# Fitting a helical minibinder to a WXG100 protein

A binding site built from helices poses a problem of mixed chemistry: nonpolar side chains lie beside polar and charged ones, and a partner has to cover the former without stranding the latter away from water. The target here, a WXG100 family type VII secretion target from Streptomyces, presented such a surface. All structures and binding outcomes below came from computational prediction, and none was measured.

Target sequence: MTITKIGDVTNHRALLQALNTIRAEVEARQEDVDNLAAWSGEMAERMRRIAEELKALNVDNYTVGNITMLGDLIDGQKTAADAYKNATDISVNQAESAARTAHRNHGRIQDAVDDADVPMATNTFYSAE

Starting minibinder sequence: MLKEFMRSFERTLKFLEKIIDQIDSDSVDTDDDVREYLYRFLRWIFDRLSRRFDSLFDFSAAD

The predicted pose of the binder on its target:
């Protein structure tokens, strides 16, 4: 049986494809998580305002407390989203650092980086916020 | 970390649904206008969070 030899080559290619798939999923998830975090922050602020308005209208304390707790839960979701994004950002930055170091060492590999304006990194995303 | 994030998200959605049910069952002591505003706002939040949850975790549920 030569499955081990064929499996080695196939496992290597399958591993690289799986890592690329995971990376693409992480990057797409980053965008969605970032949007969730921004929206959650805005909604938590609105919840706090609504809780104050309900209190001013003498709505029962149980209901006001529930709205306040909902705001806290949504803030917690923002915090968790930010933490998750930071963990994935660190992984991306480490990969980019390694690529940049390899580029520096070779001097003229610059063409791919210079020409590429990394497909996901355009000037527009920096200027958007 | 992903499973904990998903469970926290689901807990928020369930809590939201519970509050909406309380408002809908007339157990909130307040004016009808205030109750209606709160109901519509929480329904809107619930819908937006549910859609974001489905989008965010779609491929993690591919099993």
């Amino acid at each position: 049986m030569t499955i081990t030899k064929i499996g080695d080559v196939t496992n290597h290619r399958a591993l690289l494809q799986a890592l690329n798939t995971i990376r693409a999923e992480v990057e797409a998830r980053q965008e969605d998580v970032d949007n969730l975090a921004a929206w959650s922050g805005e909604m938590a602020e609105r919840m706090r305002r609504i809780a104050e308005e309900l209190k001013a209208l003498n709505v029962d304390n149980y209901t006001v407390g529930n709205i306040t707790m909902l705001g806290d839960l949504i803030d917690g979701q923002k915090t968790a989203a930010d933490a998750y994004k930071n963990a994935t950002d660190i992984s991306v930055n480490q990969a980019e650092s390694a690529a940049r170091t390899a580029h520096r060492n070779h001097g003229r590999i610059q063409d791919a980086v210079d020409d590429a304006d990394v497909p996901m990194a355009t000037n527009t995303f920096y200027s958007a916020e | 970390m992903l499973k904990e994030f998903m469970r926290s998200f689901e807990r928020t959605l369930k809590f939201l649904e519970k509050i909406i049910d309380q408002i809908d069952s007339d157990s909130v002591d307040t004016d009808d206008d205030v109750r209606e505003y709160l109901y519509r706002f929480l329904r809107w939040i619930f819908d937006r969070l549910s859609r974001r949850f489905d989008s965010l975790f779609d491929f993690s549920a591919a099993d």

The 63-residue binder met the target with two helices joined by a loop. Each trial made substitutions in the best binder so far, called the current lead, and was compared with it.

## The first helix and the connecting loop

The predicted consequence of Phe5→Leu + Phe15→Gln was strengthened binding. Binder Leu5 kept the ring's contacts with target Leu36, Ala80 and Ala81. Binder Gln15 still lay against target Met69, Leu70 and Leu73, and replaced packing on Asn66 with a hydrogen bond to its backbone. Glutamine may have suited this spot by combining a nonpolar stem with a polar tip. Binder Ser8 and Thr12 also engaged target Gln77. Both substitutions were carried forward.

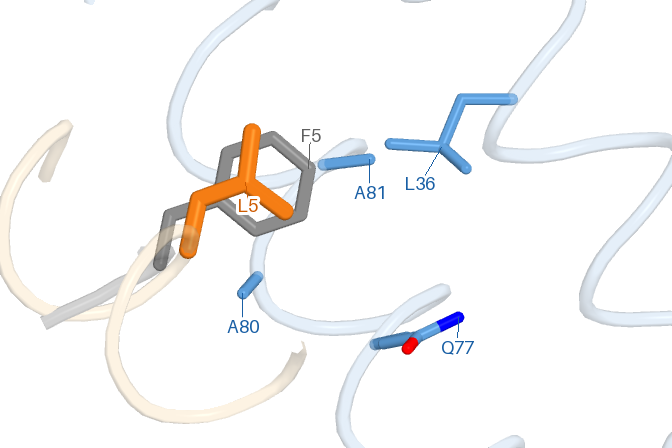
Phe5→Leu, with the old side chain gray, the new one orange, and target Leu36, Gln77, Ala80 and Ala81 blue. Only one of the repeated predictions is pictured each time, with dashes for its possible hydrogen bonds; the text follows the consensus of the predictions, so the two can differ.

Val28→Ala + Phe57→Val left the binder's predicted hold far looser than the current lead's. Binder Val28 had rested on target Thr63, whereas Phe57 had no consistent target partner. The variant could not be placed reliably, so a lost loop contact or a disturbed binder fold remained only guesses at the cause.

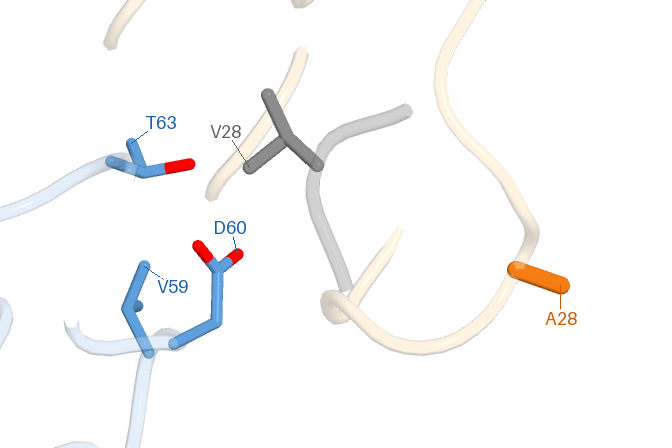
Val28→Ala, overlaid on the earlier pose near target Val59, Asp60 and Thr63.

The Glu10→Met + Arg11→Ala + Gln15→Gly + Arg52→Gln variant was predicted to be much the weaker binder, and no dependable complex emerged. Binder Glu10 had lacked a steady contact, but Arg11 had touched target Leu73 and Arg52 target Trp39. Glycine removed the side chain that had bonded to target Asn66, and it also tends to destabilize helices, making it a plausible contributor.

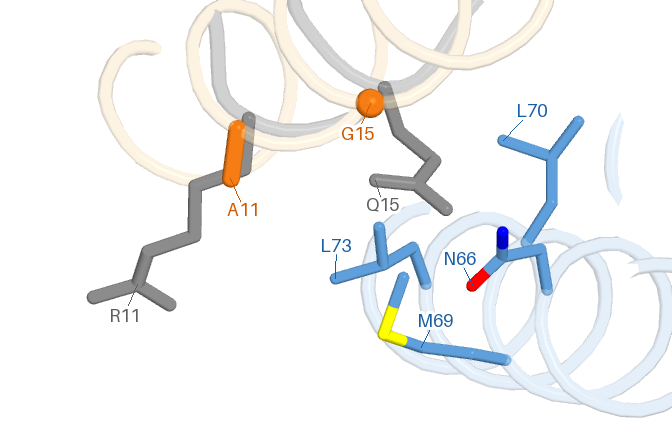
Gln15→Gly + Arg11→Ala beside target Asn66, Met69, Leu70 and Leu73.

Against the current lead, Ile19→Tyr + Asp58→Met was expected to bind worse. Binder Ile19 had nestled among target Asn66, Ile67 and Leu70; tyrosine kept only Asn66, and position 58 stayed disengaged. Despite gains elsewhere, binder Gln15 lost target Leu70 and Gln22 lost its bond to target Asn66, suggesting that the ring displaced its neighbors.

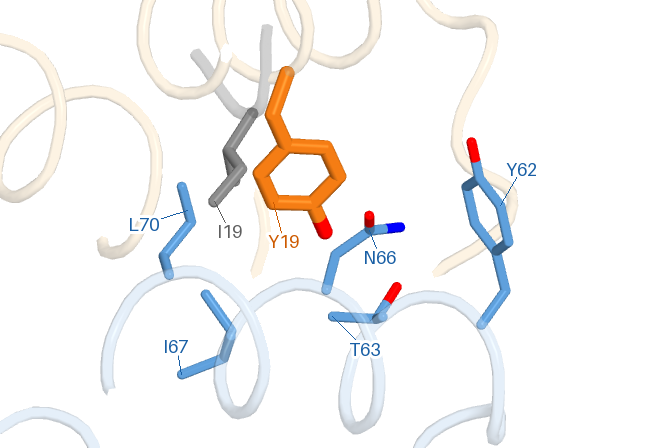
Ile19→Tyr near target Asn66, Ile67 and Leu70.

## The two ends of the second helix

Variant Arg52→Met + Leu56→Ile showed a gain in computed affinity. Binder Met52 retained arginine's contact with target Trp39 and added Leu36. Binder Leu56 had reached only target Val33, while isoleucine also met Arg29, Asp32 and Leu36. Fuller nonpolar cover of target Leu36 was a likely benefit, and the pair entered the current lead.

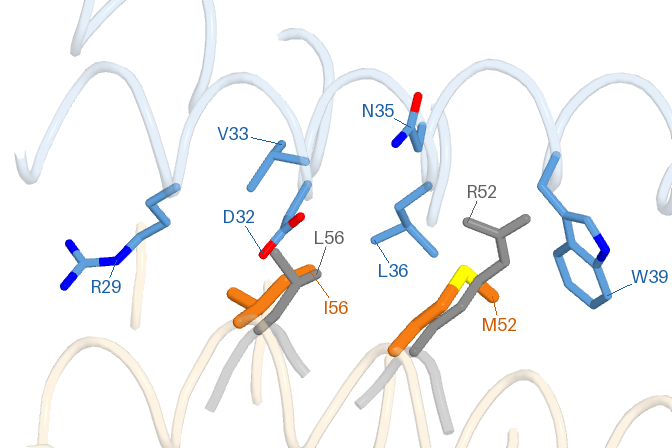
Arg52→Met + Leu56→Ile along target Arg29, Asp32, Val33, Leu36 and Trp39.

The modelled consequence of Leu16→Ile + Val34→Met + Phe59→Ala was stronger binding. Binder position 16 stayed on target Leu70, and the longer Met34 reached target Leu54 as well as valine's partner, Leu57. Binder Ala59 gave up the ring's contact with target Arg29, while Gln22 gained a hydrogen bond to target Thr63. Methionine's reach may have helped, though it was not tested alone. All three were kept.

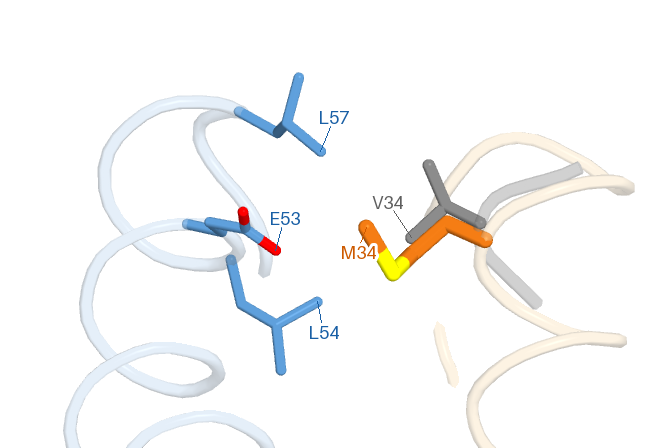
Val34→Met beside target Glu53, Leu54 and Leu57.

## The central face and its rim

Met1→Val + Ser8→Lys + Lys18→Phe + Phe41→Tyr made the expected hold far looser. Binder Phe41 had spanned target Met43, Arg46, Met47 and Ile50; tyrosine hydrogen-bonded to Arg46 but lost Met43. Binder Gln22 also lost its bond to target Thr63. Yet Val1 met target Tyr84, Lys8 target Gly76 and Gln77, and Phe18 target Tyr62 and Asn66, so the contacts did not readily explain so large a drop.

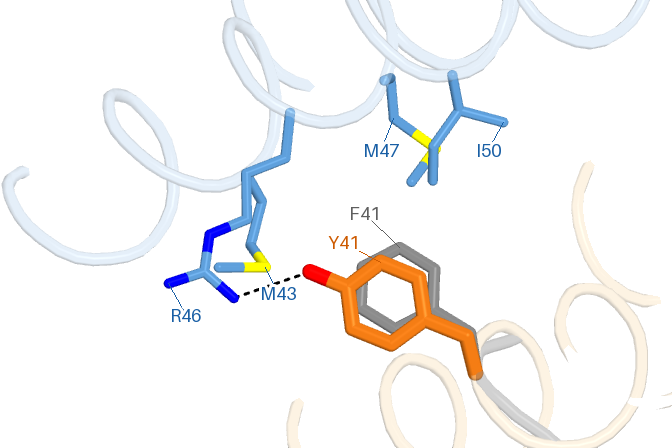
Phe41→Tyr among target Met43, Arg46, Met47 and Ile50.

The Lys18→His + Gln22→Ile variant was, by prediction, about as good a binder as the current lead. Binder His18 hydrogen-bonded to target Tyr62 and Asn66, which lysine had only grazed. Binder Ile22 packed against the same pair but gave up glutamine's bonds to target Thr63 and Asn66. Gains and losses may have cancelled, and neither substitution was kept.

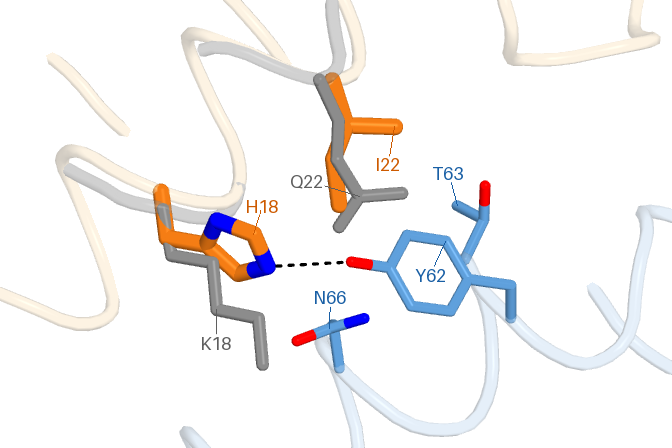
Lys18→His + Gln22→Ile facing target Tyr62, Thr63 and Asn66.

Leu38→Phe + Phe41→Arg was predicted to bind far worse, with no trustworthy placement on the target. Binder Leu38 had contacted target Ile67, and Phe41 had covered a largely nonpolar patch. An arginine there would bring positive charge close to target Arg46, while a ring at 38 might crowd the interface; either could have been responsible.

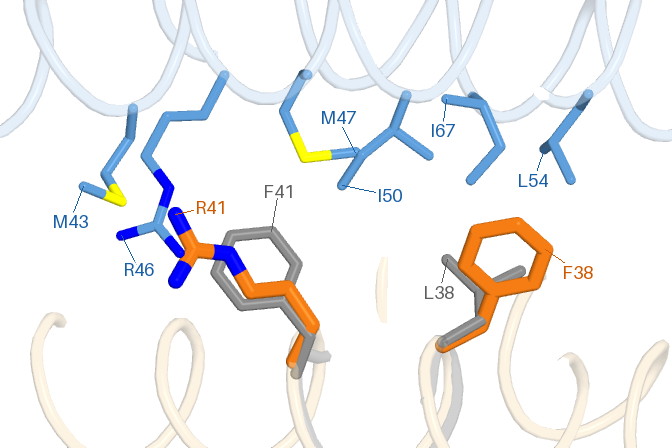
Leu38→Phe + Phe41→Arg, overlaid on the earlier pose near target Met43, Arg46, Met47, Ile50, Leu54 and Ile67.

Variant Leu5→Arg + Ile19→Glu + Tyr37→Gln suffered a large loss in predicted affinity, and its bound arrangement was uncertain. Binder Leu5 had sat on target Ala80 and Ala81, Ile19 on target Asn66, Ile67 and Leu70, and Tyr37 on target Ile50. Charged groups are costly to strip of water, and these mostly nonpolar partners probably offered little in return.

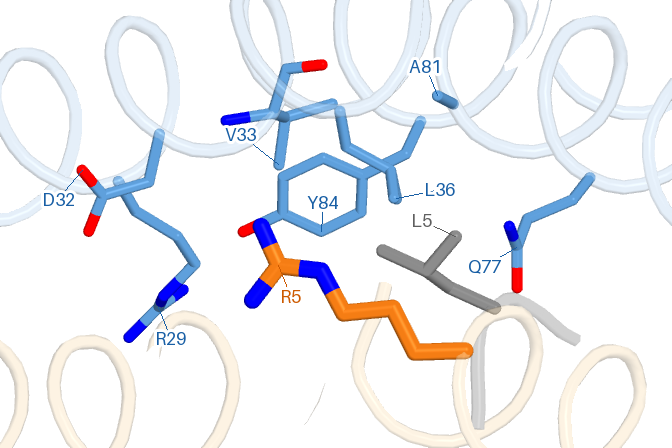
Leu5→Arg, overlaid on the earlier pose near target Leu36, Gln77, Ala81 and Tyr84.

The computed consequence of Leu5→Glu + Phe41→Tyr was greatly weakened binding, without a credible complex to inspect. Glutamate put a charge where leucine had covered target Ala80 and Ala81, and tyrosine added a hydroxyl to the ring over target Met43, Arg46, Met47 and Ile50. Binder Tyr41 had now featured in two steep declines, which cast suspicion on it without isolating it.

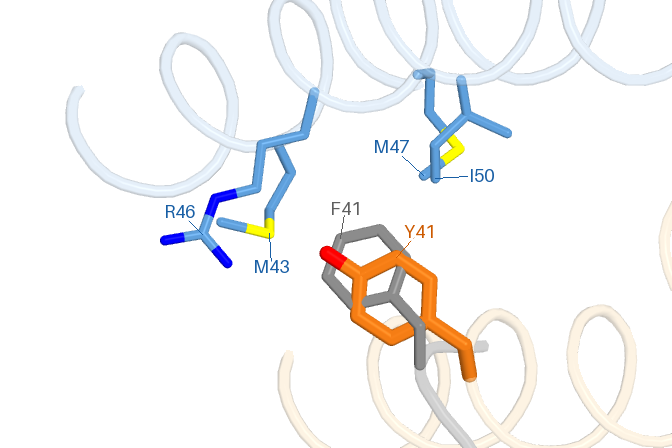
Phe41→Tyr with target Met43, Arg46, Met47 and Ile50.

## Around target Asp32, Trp39 and Gln77

Ser8→Ala + Ile45→Val + Ser55→Lys left the modelled hold about as it was. Binder position 8 stayed against target Gln77, and Val45 kept target Trp39 while adding Met47. Binder Lys55 replaced serine's hydrogen bond to target Asp32 with a salt bridge. Such bridges often yield little where water competes, which may have applied here. The current lead was unchanged.

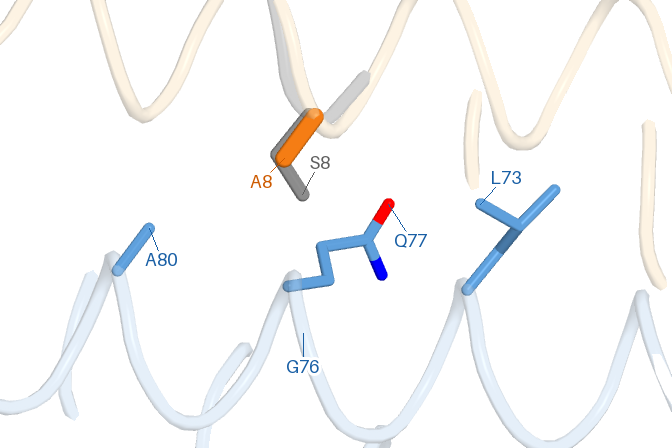
Ser8→Ala near target Leu73, Gly76, Gln77 and Ala80.

The Leu2→Val + Ser8→Ala + Arg48→Leu + Ile56→Leu variant was expected to be a far weaker binder. The first three positions kept their respective target partners, Tyr84, Gln77 and Trp39. Binder Leu56, however, only skimmed target Arg29, Asp32, Val33 and Leu36, where isoleucine had packed. Since the two side chains are isomers, this hinted that branching mattered, although the other substitutions could have contributed.

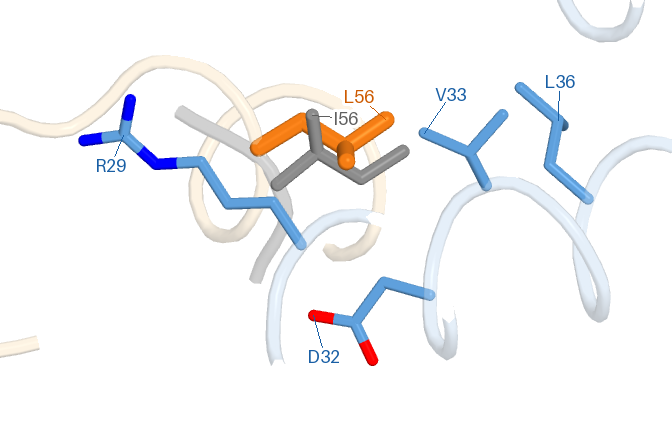
Ile56→Leu beside target Arg29, Asp32, Val33 and Leu36.

Against the current lead, Ile45→Val + Ser55→Lys + Ser60→Ala was predicted to bind about equally well. Binder Val45 again added target Met47, and Lys55 again paired with target Asp32, while Ala60 shed a glancing contact with target Arg29. The extra contacts brought no evident net benefit, and the variant was set aside.

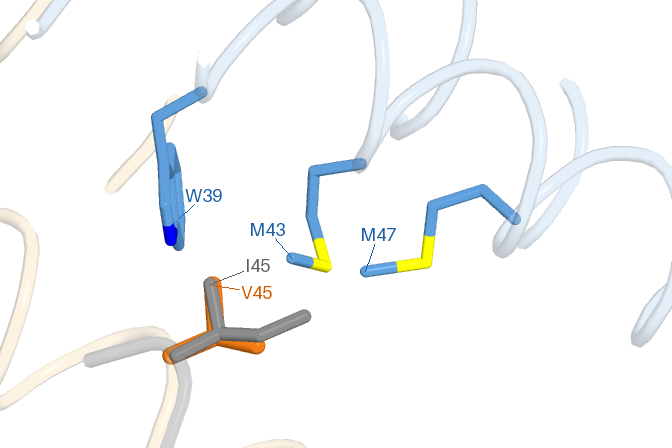
Ile45→Val against target Trp39, Met43 and Met47.

## Along the target helix from Tyr62 to Tyr84

Variant Leu2→Met + Leu42→Tyr showed a large loss in modelled affinity. Binder position 2 moved from target Tyr84 to Arg29. Binder Leu42 had only brushed target Met47 and Leu70, whereas tyrosine pressed on Ile67 and Leu70. Meanwhile binder Gln15 lost its bond to the target Asn66 backbone, and Ile19 lost target Ile67. The ring may have gained its contacts at the first helix's expense.

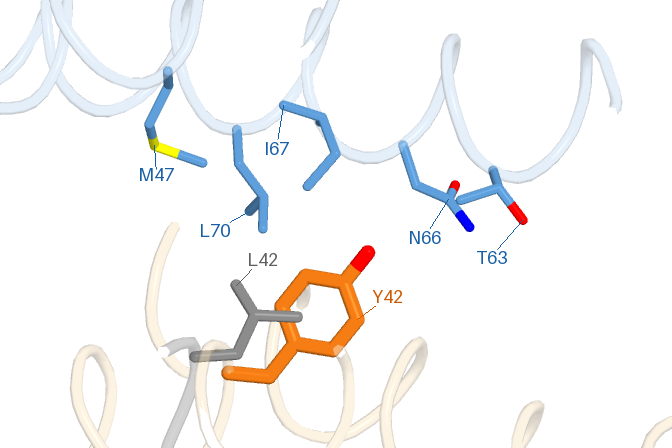
Leu42→Tyr near target Met47, Asn66, Ile67 and Leu70.

The predicted consequence of Ile19→Gln + Leu49→Tyr was severely weakened binding, and the binder found no convincing position. Glutamine brought a polar amide to isoleucine's seat by target Ile67 and Leu70, and tyrosine added bulk where leucine had met target Trp39. Either mismatch was plausible.

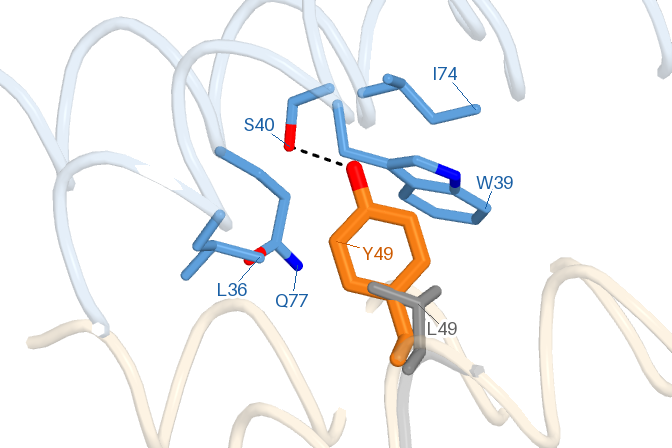
Leu49→Tyr among target Leu36, Trp39, Ser40, Ile74 and Gln77.

Gln22→Met + Asp29→Lys + Leu49→Asn + Ser55→Lys left the computed hold tighter. Binder Met22 traded glutamine's hydrogen bonds for packing across target Tyr62, Thr63 and Asn66, and position 29 remained at the fringe of target Val59 and Asp60. Binder Asn49 kept leucine's contact with target Trp39 and added a hydrogen bond to Gln77, a possible advantage of a compact amide. Binder Lys55 bridged to target Asp32, as it had in two neutral trials, so it probably did not account for the gain alone. All four were adopted.

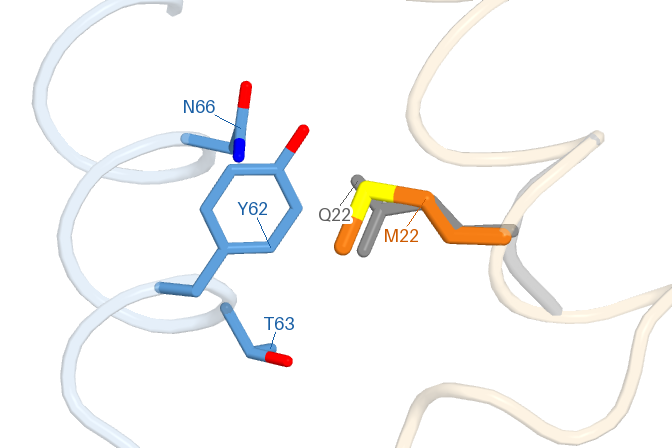
Gln22→Met beside target Tyr62, Thr63 and Asn66.

## The loop and the flanks of the site

The Val28→Ala + Ile45→Val variant was predicted to be a weaker binder than the current lead. Binder Ala28 no longer held target Thr63, and Val45 kept target Trp39 but exchanged Met43 for Met47. Binder Met34 and Tyr37 also lost target Leu57 and Ile50, respectively. Because Val45 had appeared in neutral variants and Ala28 only in declines, the smaller loop side chain was the likelier cause.

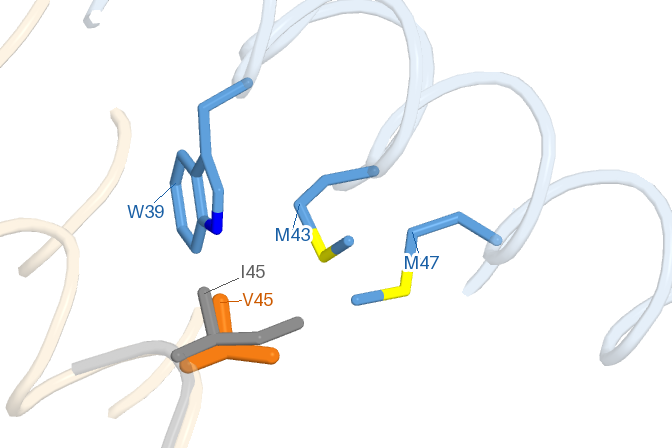
Ile45→Val near target Trp39, Met43 and Met47.

Leu5→Ala + Tyr37→Arg + Met52→Tyr was expected to bind worse. Binder Leu5 had covered target Leu36, Ala80 and Ala81, but alanine scarcely reached Ala80. Binder Arg37 lost tyrosine's hydrogen bond to target Arg46 and its packing on Ile50, perhaps through charge repulsion. Binder Tyr52 kept methionine's contacts with target Asn35, Leu36 and Trp39, which pointed toward the other two substitutions.

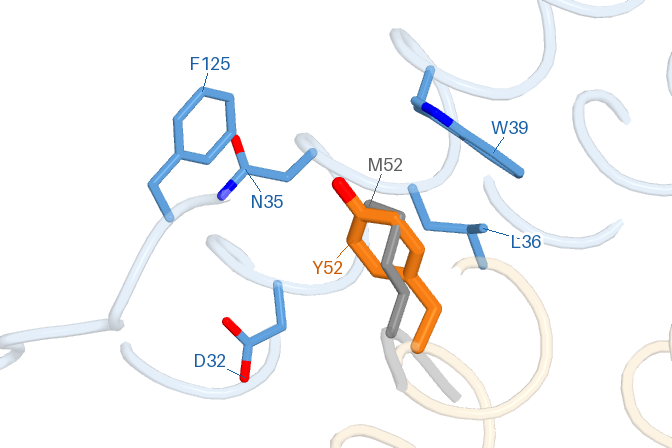
Met52→Tyr beside target Asp32, Asn35, Leu36 and Trp39.

## The whole interface

The best design was the lead formed by Gln22→Met + Asp29→Lys + Leu49→Asn + Ser55→Lys. It also carried Leu5, Gln15, Ile16, Met34, Met52, Ile56 and Ala59 from earlier trials, and was predicted to bind far better than the starting binder.

Final sequence: MLKELMRSFERTLKQIEKIIDMIDSDSVKTDDDMREYLYRFLRWIFDRNSRMFDKIFDASAAD

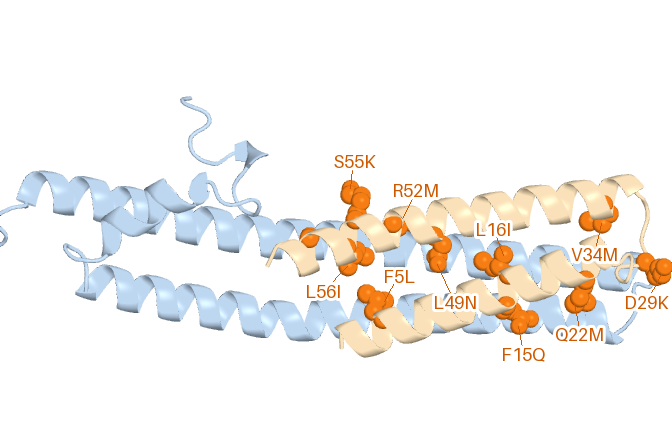
The final complex, with the target pale blue, the binder pale orange, and side chains that differ from the start as orange spheres.

The predictions favored a nonpolar face of closely fitted side chains, though every assignment was inferred from grouped substitutions. On the binder's first helix and loop, that meant leucine at 5 for target Leu36, Ala80 and Ala81, isoleucine at 19 for target Ile67 and Leu70, and valine at 28 for target Thr63. On the second helix, it meant methionine at 34 for target Leu54 and Leu57, phenylalanine at 41 over target Met43, Met47 and Ile50, and methionine at 52 with isoleucine at 56 around target Leu36.

Polar side chains were favored where they could both pack and hydrogen-bond, as binder Gln15 did near target Asn66 and binder Asn49 did between target Trp39 and Gln77. A salt bridge from binder position 55 to target Asp32 was tolerated, with no clear benefit of its own.

The predictions went against variants that placed charge at binder positions 5, 19 or 41, tyrosine at 19, 41, 42 or 49, or very small residues at 5, 15 or 28. They favored extending the binder's reach over the target while keeping these central positions seated.